Scientist: The target is a DNA-binding response regulator of the OmpR family from Salinibacter ruber, possibly just one domain. The site mixes hydrophobic side chains with charges of both signs. How does an antibody Fv suit such a surface?

Target: MNDTQARILLIEGNEVHARATRNCLEKWHDVVLSSSVEEALDRFVPSDFDLLIIDWRLPGESGLSFAHDLQEGLGGEDLPIMMQTSEDRAKYVREAVEAGVDDYVVKPVRCETLRERVALLLEPSPACPQIAL

Starting Fv: VH: EVQLQESGPSLVKPSQTLSLTCSVTGDPINIRLWSWIRKFPGNKLEYMGYIFKYGGTGYHPSLKSRISITRDTSKNQHYLQLSSVTTEDTATYYCANLYFDYWGEGTLVTVSA VL: DIVLTQSPATLSVTPGDSVSLSCRASQSVEDELHWYQQKSHESPRLLIKYASTLESGIPSRFSGSGSGTDFTLSINSVETEDFGMYFCQQTDSFPLTFGGGTKLEIK

In silico complex, binder last:
Amino acid sequence: MNDTQARILLIEGNEVHARATRNCLEKWHDVVLSSSVEEALDRFVPSDFDLLIIDWRLPGESGLSFAHDLQEGLGGEDLPIMMQTSEDRAKYVREAVEAGVDDYVVKPVRCETLRERVALLLEPSPACPQIAL
Amino acid sequence: EVQLQESGPSLVKPSQTLSLTCSVTGDPINIRLWSWIRKFPGNKLEYMGYIFKYGGTGYHPSLKSRISITRDTSKNQHYLQLSSVTTEDTATYYCANLYFDYWGEGTLVTVSA
Amino acid sequence: DIVLTQSPATLSVTPGDSVSLSCRASQSVEDELHWYQQKSHESPRLLIKYASTLESGIPSRFSGSGSGTDFTLSINSVETEDFGMYFCQQTDSFPLTFGGGTKLEIK
């Protein structure tokens, strides 16, 4: 088993969807669940995580709004962001990209697909050794 | 300033895999999503799919079983593979950014025995 | 899939004429409708984004209007360099789709 375990923040307001997503990933990763942006920020800072998985439609601040805040230096500008949402229109993918989202996944998603997309976002940047020279 | 250039074979036989490269130069720092589009004889344009900088993809449903879009971020390149081609896949192939304000020059691919 | 129907298919004009090109969507695309020009042996060039916003560097004789399902590209006083194909494209919903094009040709 690969011991490259990541710490993933999952912000999902729907309890059933949140549990399903965590179940797909928890064998390989430490998945921390919050039901809203506000709950997550009361307990954590974005720099504590290797990946954010966030729903667009949340109680309180939307996932899109939070992605935008992170891009503007709320902390965690280097944090990969997966938007996981039921919104499938192309305009929303464009809006998410403009907000700094790094992958966009339309629910429902198969666990195998979700794990593959998460692995792509978690691939270590070889730039760390390149920059250090 | 951003420039895109398609490259690959101009002739592919039926049943083979069409493989193209999009090379990106200039200042691509704000480009997070790249697309492939093709233009058929008769001027019909078809959006084929996209890839995020970090590898996530979305494909046109009619192509989903035959298409693969991949990338190599160290080379600033994106790749299109279309398997099991037929003469109906003959088209000029373009890469473009999300906003479609930068297009490659296009490369004609003919599928013929 | 959202079908974009462009009309007319061909428009023959004399330089100096003013023309309008139509694009109709099979369902609302709000303002997610864009216009491109493609001349022979060239890549498409974005003219109008979001129905009515003129792209930087495009002559002011080009304008766009409409929303929802009915859109128009207008060219005031066509110039010789304007002849070629014009396409509309929607970015509201996947798959992204293009219209069949209008050929603007010299009379």
């Amino acid at each position: 088993m690969n011991d490259t375990q990541a710490r993933i923040l999952l912000i999902e307001g729907n309890e059933v969807h949140a549990r399903a997503t965590r179940n797909c990933l928890e064998k390989w990763h430490d998945v921390v669940l919050s039901s809203s942006v506000e709950e997550a920020l009361d307990r954590f800072v974005p720099s504590d995580f290797d990946l954010l998985i966030i729903d667009w439609r949340l109680p309180g601040e939307s996932g899109l709004s939070f992605a935008h805040d992170l891009q503007e230096g709320l902390g965690g500008e280097d944090l990969p962001i997966m938007m996981q949402t039921s919104e499938d229109r192309a305009k929303y993918v464009r809006e998410a990209v403009e907000a700094g989202v790094d992958d966009y996944v339309v629910k429902p998603v198969r666990c195998e697909t979700l794990r593959e997309r998460v692995a792509l976002l978690l691939e270590p940047s070889p730039a760390c050794p390149q920059i250090a020279l | 300033e951003v420039q895109l250039q398609e490259s690959g074979p101009s002739l592919v036989k039926p049943s083979q895999t069409l493989s193209l490269t999009c090379s990106v130069t200039g200042d691509p720092i704000n480009i997070r999503l790249w697309s492939w589009i093709r233009k058929f004889p008769g001027n019909k344009l078809e959006y084929m799919g996209y890839i995020f900088k970090y590898g996530g993809t979305g494909y046109h449903p009619s192509l989903k079983s035959r298409i693969s879009i991949t990338r190599d971020t160290s080379k600033n390149q994106h790749y299109l593979q279309l398997s099991s081609v037929t003469t109906e896949d003959t088209a000029t192939y373009y890469c473009a950014n999300l906003y479609f304000d930068y297009w490659g020059e296009g490369t004609l691919v003919t599928v013929s025995a | 899939d959202i079908v974009l129907t462009q009309s007319p298919a061909t428009l023959s004009v004399t330089p100096g004429d003013s023309v309008s090109l139509s694009c109709r969507a099979s369902q609302s695309v709000e303002d997610e409708l864009h216009w491109y020009q493609q001349k022979s042996h060239e890549s498409p060039r974005l003219l109008i984004k979001y129905a009515s916003t003129l792209e930087s560097g495009i002559p002011s004789r080009f304008s766009g209007s409409g929303s929802g399902t009915d859109f128009t590209l207008s060219i005031n006083s066509v110039e010789t360099e304007d002849f070629g194909m014009y396409f509309c494209q929607q970015t509201d919903s996947f798959p992204l789709t293009f219209g069949g094009g209008t050929k603007l040709e010299i009379k």

Colleague: Burying a charge costs water, so shape and polar partners both count. Every structure and outcome here comes from a prediction model, with nothing measured in a lab. Numbering is sequential along each chain.

Scientist: How does VL S93E fare against the starting design, our reference?

Colleague: About equally, by prediction, so it isn't kept. Like serine, glutamate only grazes the target's Arg89 and Ala90 from CDR-L3, forming no salt bridge.

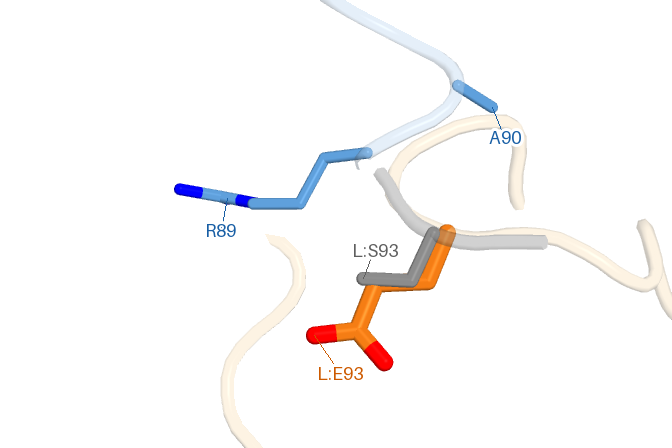
VL S93E near target Arg89 and Ala90, with the old side chain gray, the new orange and target residues blue. Dashes in these pictures mark polar contacts in a single prediction; the discussion ignores those that don't recur across predictions.

Scientist: Characterise the binding outcome of VH G55D.

Colleague: Greatly impaired, in the model. Gly55 in CDR-H2 brushes target Leu120, and the mutant has no reliable docking arrangement. Perhaps this spot needs glycine's small size or backbone freedom.

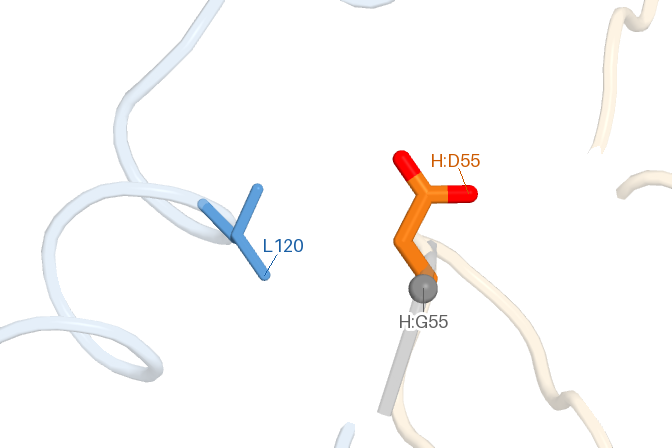
VH G55D near target Leu120.

Scientist: Suppose I say VH Y54V would impair recognition. True?

Colleague: No, predicted recognition stays steady, and the reference stands. Valine rests against target Asp102 and Leu121 as tyrosine does, so the ring seems dispensable.

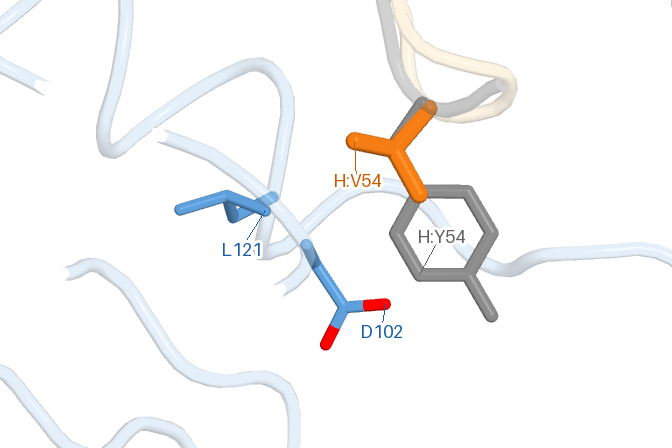
VH Y54V near target Asp102 and Leu121.

Scientist: The VL E30Y/D92P mutant binds better than the reference. Agree or disagree?

Colleague: Disagree; it is predicted to be far worse, with no dependable placement. In the reference, VL Glu30 pairs with target Arg89 and Lys91, while VL Asp92 pairs with Arg89 and hydrogen-bonds, backbone to backbone, with Ala90 and Lys91. Both charges go, and proline lacks a backbone NH, so either swap could be responsible.

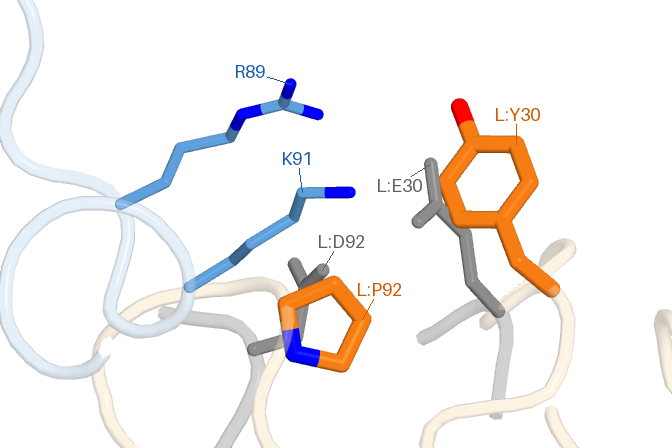
VL E30Y/D92P near target Arg89 and Lys91.

Scientist: Would VL F94L help or hurt?

Colleague: Hurt badly, the model says, and it can't settle on a complex. Phe94 in CDR-L3 lies against target Ala90 and Val93. Leucine is hydrophobic too, so the ring's size or flatness probably matters.

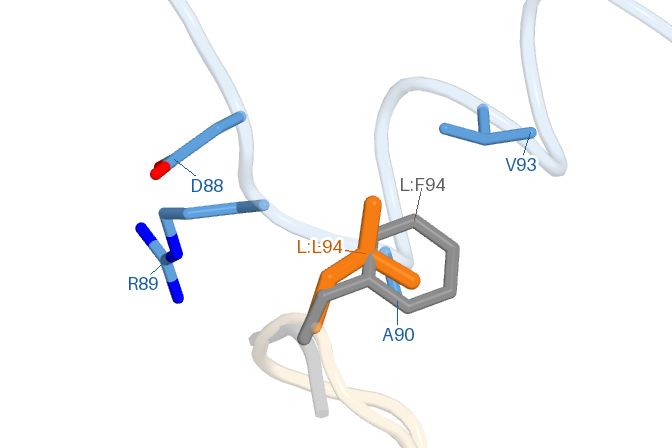
VL F94L near target Asp88, Arg89, Ala90 and Val93.

Scientist: Rate VH R32V/VL D31N as a modification.

Colleague: Beneficial in the prediction, and it becomes the reference. VH Arg32 in CDR-H1 touches target Val97 and Gly100 and forms a salt bridge with Asp102; valine keeps only Val97. VL position 31 makes no lasting contact either way, and VL Phe94 gains one with target Arg89. That salt bridge seems expendable, though neither swap can be credited alone.

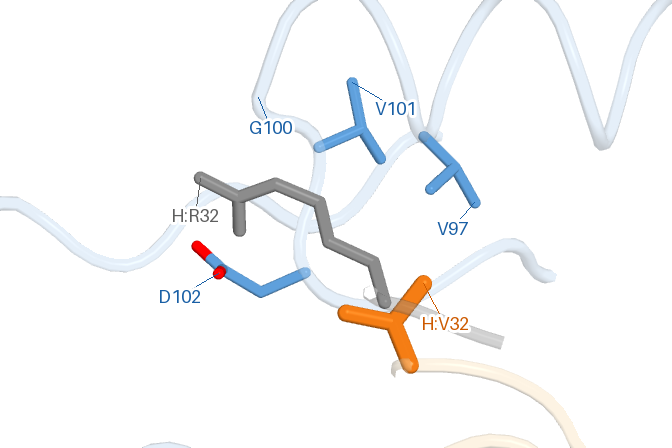
VH R32V near target Val97, Gly100, Val101 and Asp102.

Scientist: How does VL D92F compare with the new reference?

Colleague: Worse, as modelled. Phenylalanine leans on target Arg89 and Lys91 and keeps the backbone bond to Lys91, but loses the one to Ala90 and the salt bridge. The bulky ring may shift the loop.

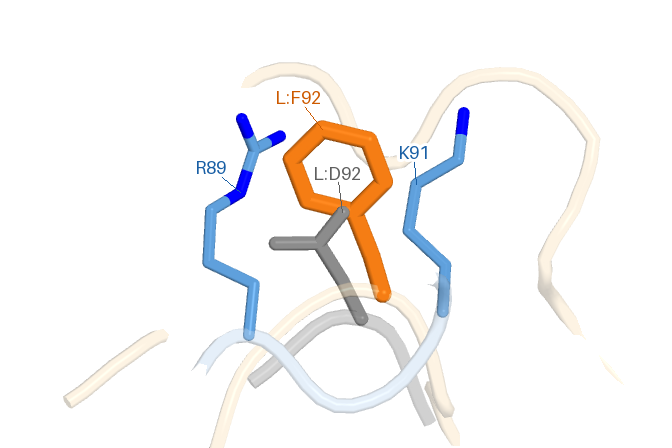
VL D92F near target Arg89 and Lys91.

Scientist: What is the binding outcome of VH F52I/VL Y50H?

Colleague: Impaired predicted binding. VH Phe52 spans target Val97, Asp102, Asp103 and Tyr104, whereas isoleucine reaches only Val97. VL Tyr50 lies along target Arg94 and hydrogen-bonds to it, whereas histidine hardly reaches it. Either loss could explain the drop.

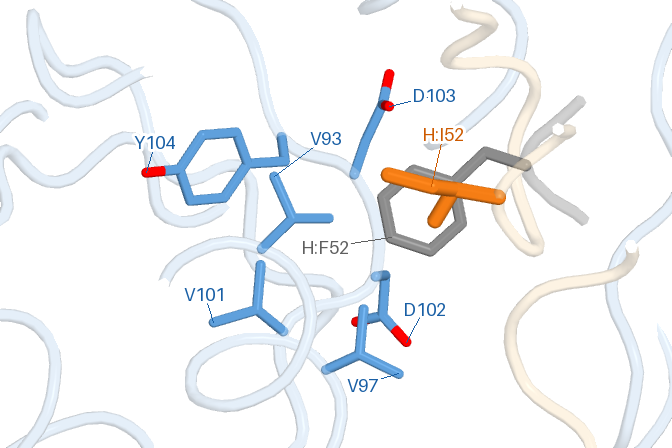
VH F52I near target Val97, Asp102, Asp103 and Tyr104.

Scientist: VH Y54D would impair recognition. True?

Colleague: True, by prediction. Aspartate keeps tyrosine's contact with target Leu121 but puts a negative charge beside target Asp102. Since valine is tolerated here, repulsion is a likelier cause than the missing ring.

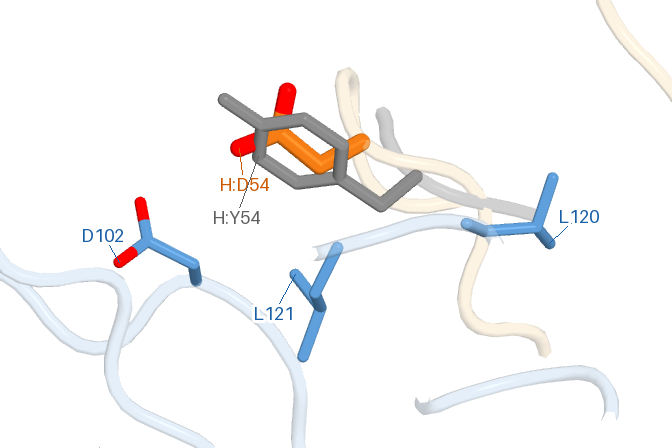
VH Y54D near target Asp102, Leu120 and Leu121.

Scientist: VH L33Y/VL E32D makes a better binder. Do you agree?

Colleague: No, it is expected to bind worse. VH position 33 only skims target Val93 either way. VL Glu32 touches target Lys91 and pairs with Arg94; aspartate pairs with both. VL Thr91 gains hydrogen bonds to Arg94 and VH Thr73 meets target Pro126, but VH Val32 leaves target Val97. Extra polar contacts may not make up for lost packing, though the swaps can't be separated.

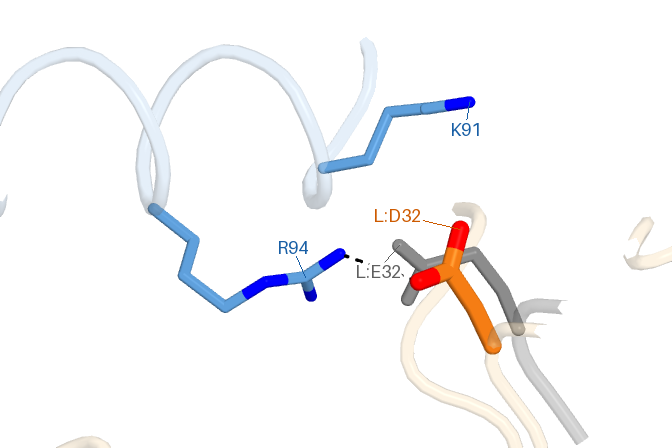
VL E32D near target Lys91 and Arg94.

Scientist: Does VH L98I/VL D92S help or hurt?

Colleague: It hurts greatly in the prediction, leaving no trustworthy complex. VH Leu98 in CDR-H3 nestles against target Arg94 and Val97, and isoleucine's earlier branch may fit poorly. Serine also gives up VL Asp92's salt bridge, so the cause is unresolved.

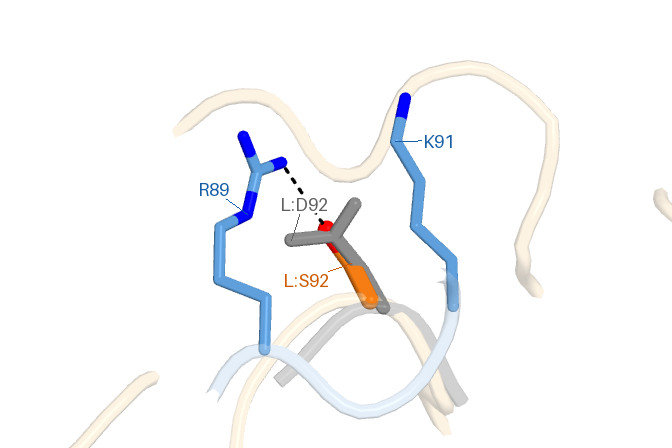
VL D92S near target Arg89 and Lys91.

Scientist: How would you rate VH G55R?

Colleague: Most likely harmful, says the model. Glycine just skirts target Arg117 and Leu120, while arginine makes fuller contact with Leu120, which doesn't explain the loss. With both charges faring poorly, glycine itself may be what suits this loop.

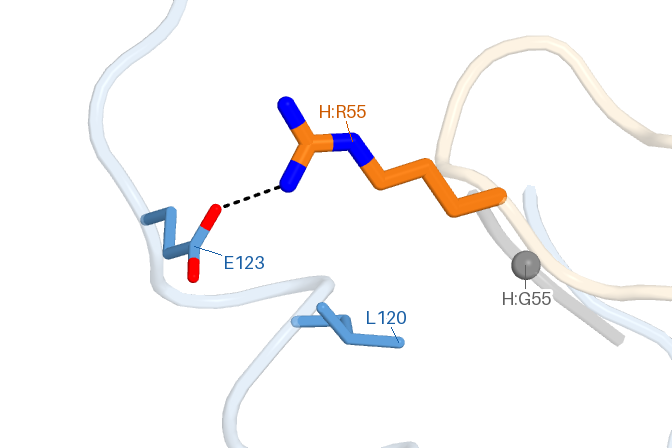
VH G55R near target Leu120 and Glu123.

Scientist: How does VH Y54G/VL T91V fare against the reference?

Colleague: About equally in the model, so it isn't adopted. VH Gly54 trades tyrosine's packing for a backbone hydrogen bond with target Asp102. VL position 91 trades its backbone bond with target Lys91 for one to Arg94. Gains and losses may cancel.

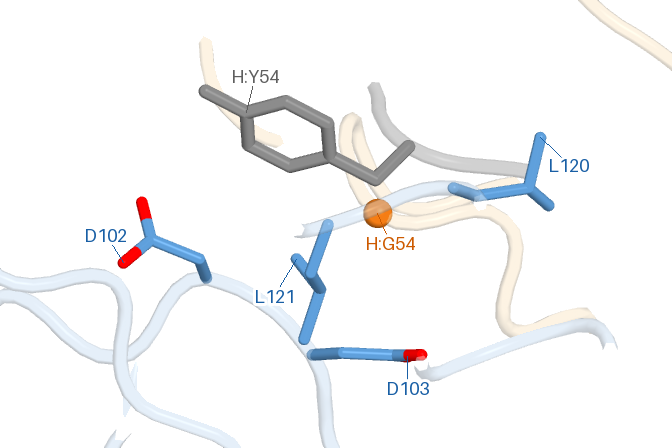
VH Y54G near target Asp102, Asp103, Leu120 and Leu121.

Scientist: Characterise binding with VL D92L.

Colleague: Improved, by prediction, and this mutant becomes the reference. Leucine gives up aspartate's salt bridge to target Arg89, but keeps the backbone bonds to Ala90 and Lys91 and lies against Lys91. So the charge is dispensable. Leucine probably adds nonpolar contact without disturbing the backbone as phenylalanine seems to.

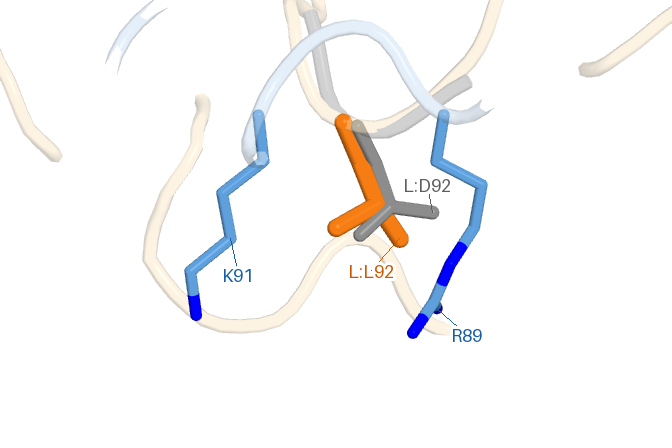
VL D92L near target Arg89 and Lys91.

Scientist: VL T91E/S93V would impair recognition. Is that true?

Colleague: True, and the predicted loss is large. VL Glu91 keeps threonine's backbone bond to target Lys91 and adds packing and a salt bridge with Arg94. VL Val93 presses on target Arg89, which serine only grazes, and VH Val32 gains target Asp102. These added contacts don't explain the outcome.

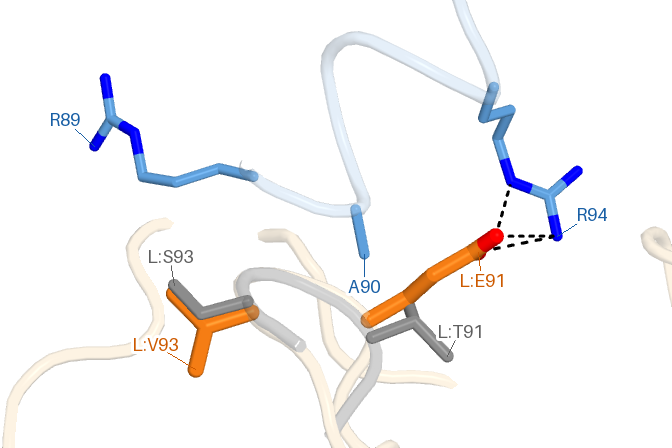
VL T91E/S93V near target Arg89, Ala90 and Arg94.

Scientist: VL Y50D binds better than the reference. Agree?

Colleague: Disagree; modelled binding is far worse. Tyrosine's packing and hydrogen bond with target Arg94 vanish, and aspartate makes no steady contact, although VL Thr91 gains a bond to Arg94. Like histidine, aspartate seems to lack the reach needed from CDR-L2, despite its complementary charge.

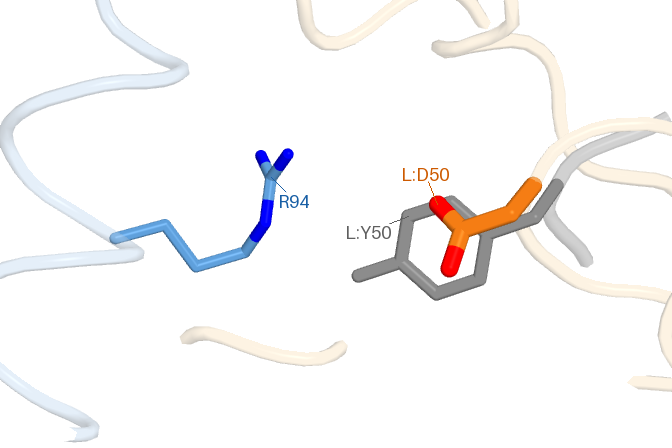
VL Y50D near target Arg94.

Scientist: Would VH Y54R help or hurt?

Colleague: Help greatly, by prediction, and it is kept. Arginine retains tyrosine's contacts with target Asp102 and Leu121, adds Pro80, and hydrogen-bonds to the backbone of Leu121 and Glu123. VH framework Arg71 also regains a salt bridge with Glu123 present in the starting design. A long, positive hydrogen-bond donor plausibly suits this acidic corner, where neutral replacements change little and aspartate does worse.

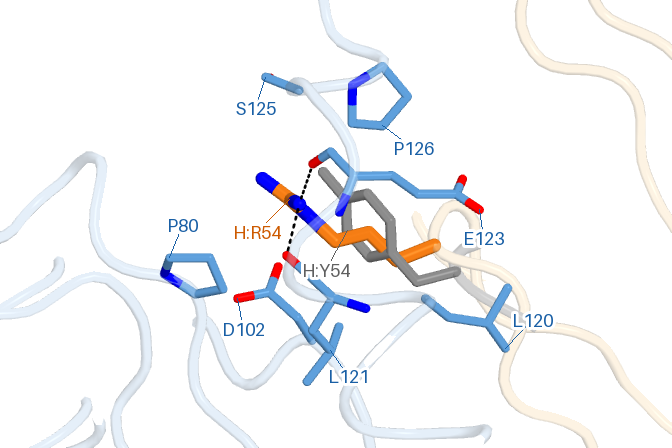
VH Y54R near target Pro80, Asp102, Leu121 and Glu123.

Scientist: Which design is best overall?

Colleague: That last mutant, carrying VH R32V/Y54R and VL D31N/D92L. It is predicted to bind far better than the starting design, with a confidently modelled interface.

Final Fv: VH: EVQLQESGPSLVKPSQTLSLTCSVTGDPINIVLWSWIRKFPGNKLEYMGYIFKRGGTGYHPSLKSRISITRDTSKNQHYLQLSSVTTEDTATYYCANLYFDYWGEGTLVTVSA VL: DIVLTQSPATLSVTPGDSVSLSCRASQSVENELHWYQQKSHESPRLLIKYASTLESGIPSRFSGSGSGTDFTLSINSVETEDFGMYFCQQTLSFPLTFGGGTKLEIK

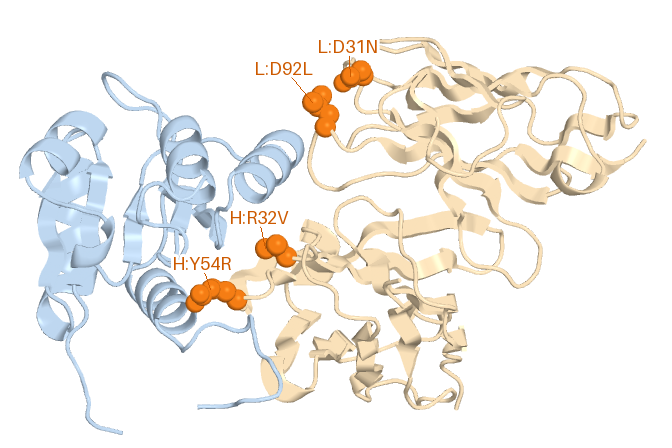
The final complex, with the target pale blue, the binder pale orange and side chains that differ from the start as orange spheres.

Scientist: So what does this target want from a binder?

Colleague: The predictions favor aromatic and hydrophobic cover for the target's helix around Val93, Arg94 and Val97: VL Phe94 and Tyr50, with VH Phe52, Leu98 and Tyr99, the last also hydrogen-bonding to target Glu98. VH Val32 fits there too, though its own contribution is unresolved.

On the basic side, the best design keeps VL Glu30 and Glu32 paired with target Arg89, Lys91 and Arg94, while VL position 92 favors leucine with its backbone bonds intact. On the acidic side, the predictions favor arginine at VH position 54, supported by VH Arg71, and glycine at VH position 55.

They disfavor an acid at VH position 54, smaller replacements for VL Tyr50 or Phe94, and phenylalanine at VL position 92. An added salt bridge alone is no promise of better predicted binding.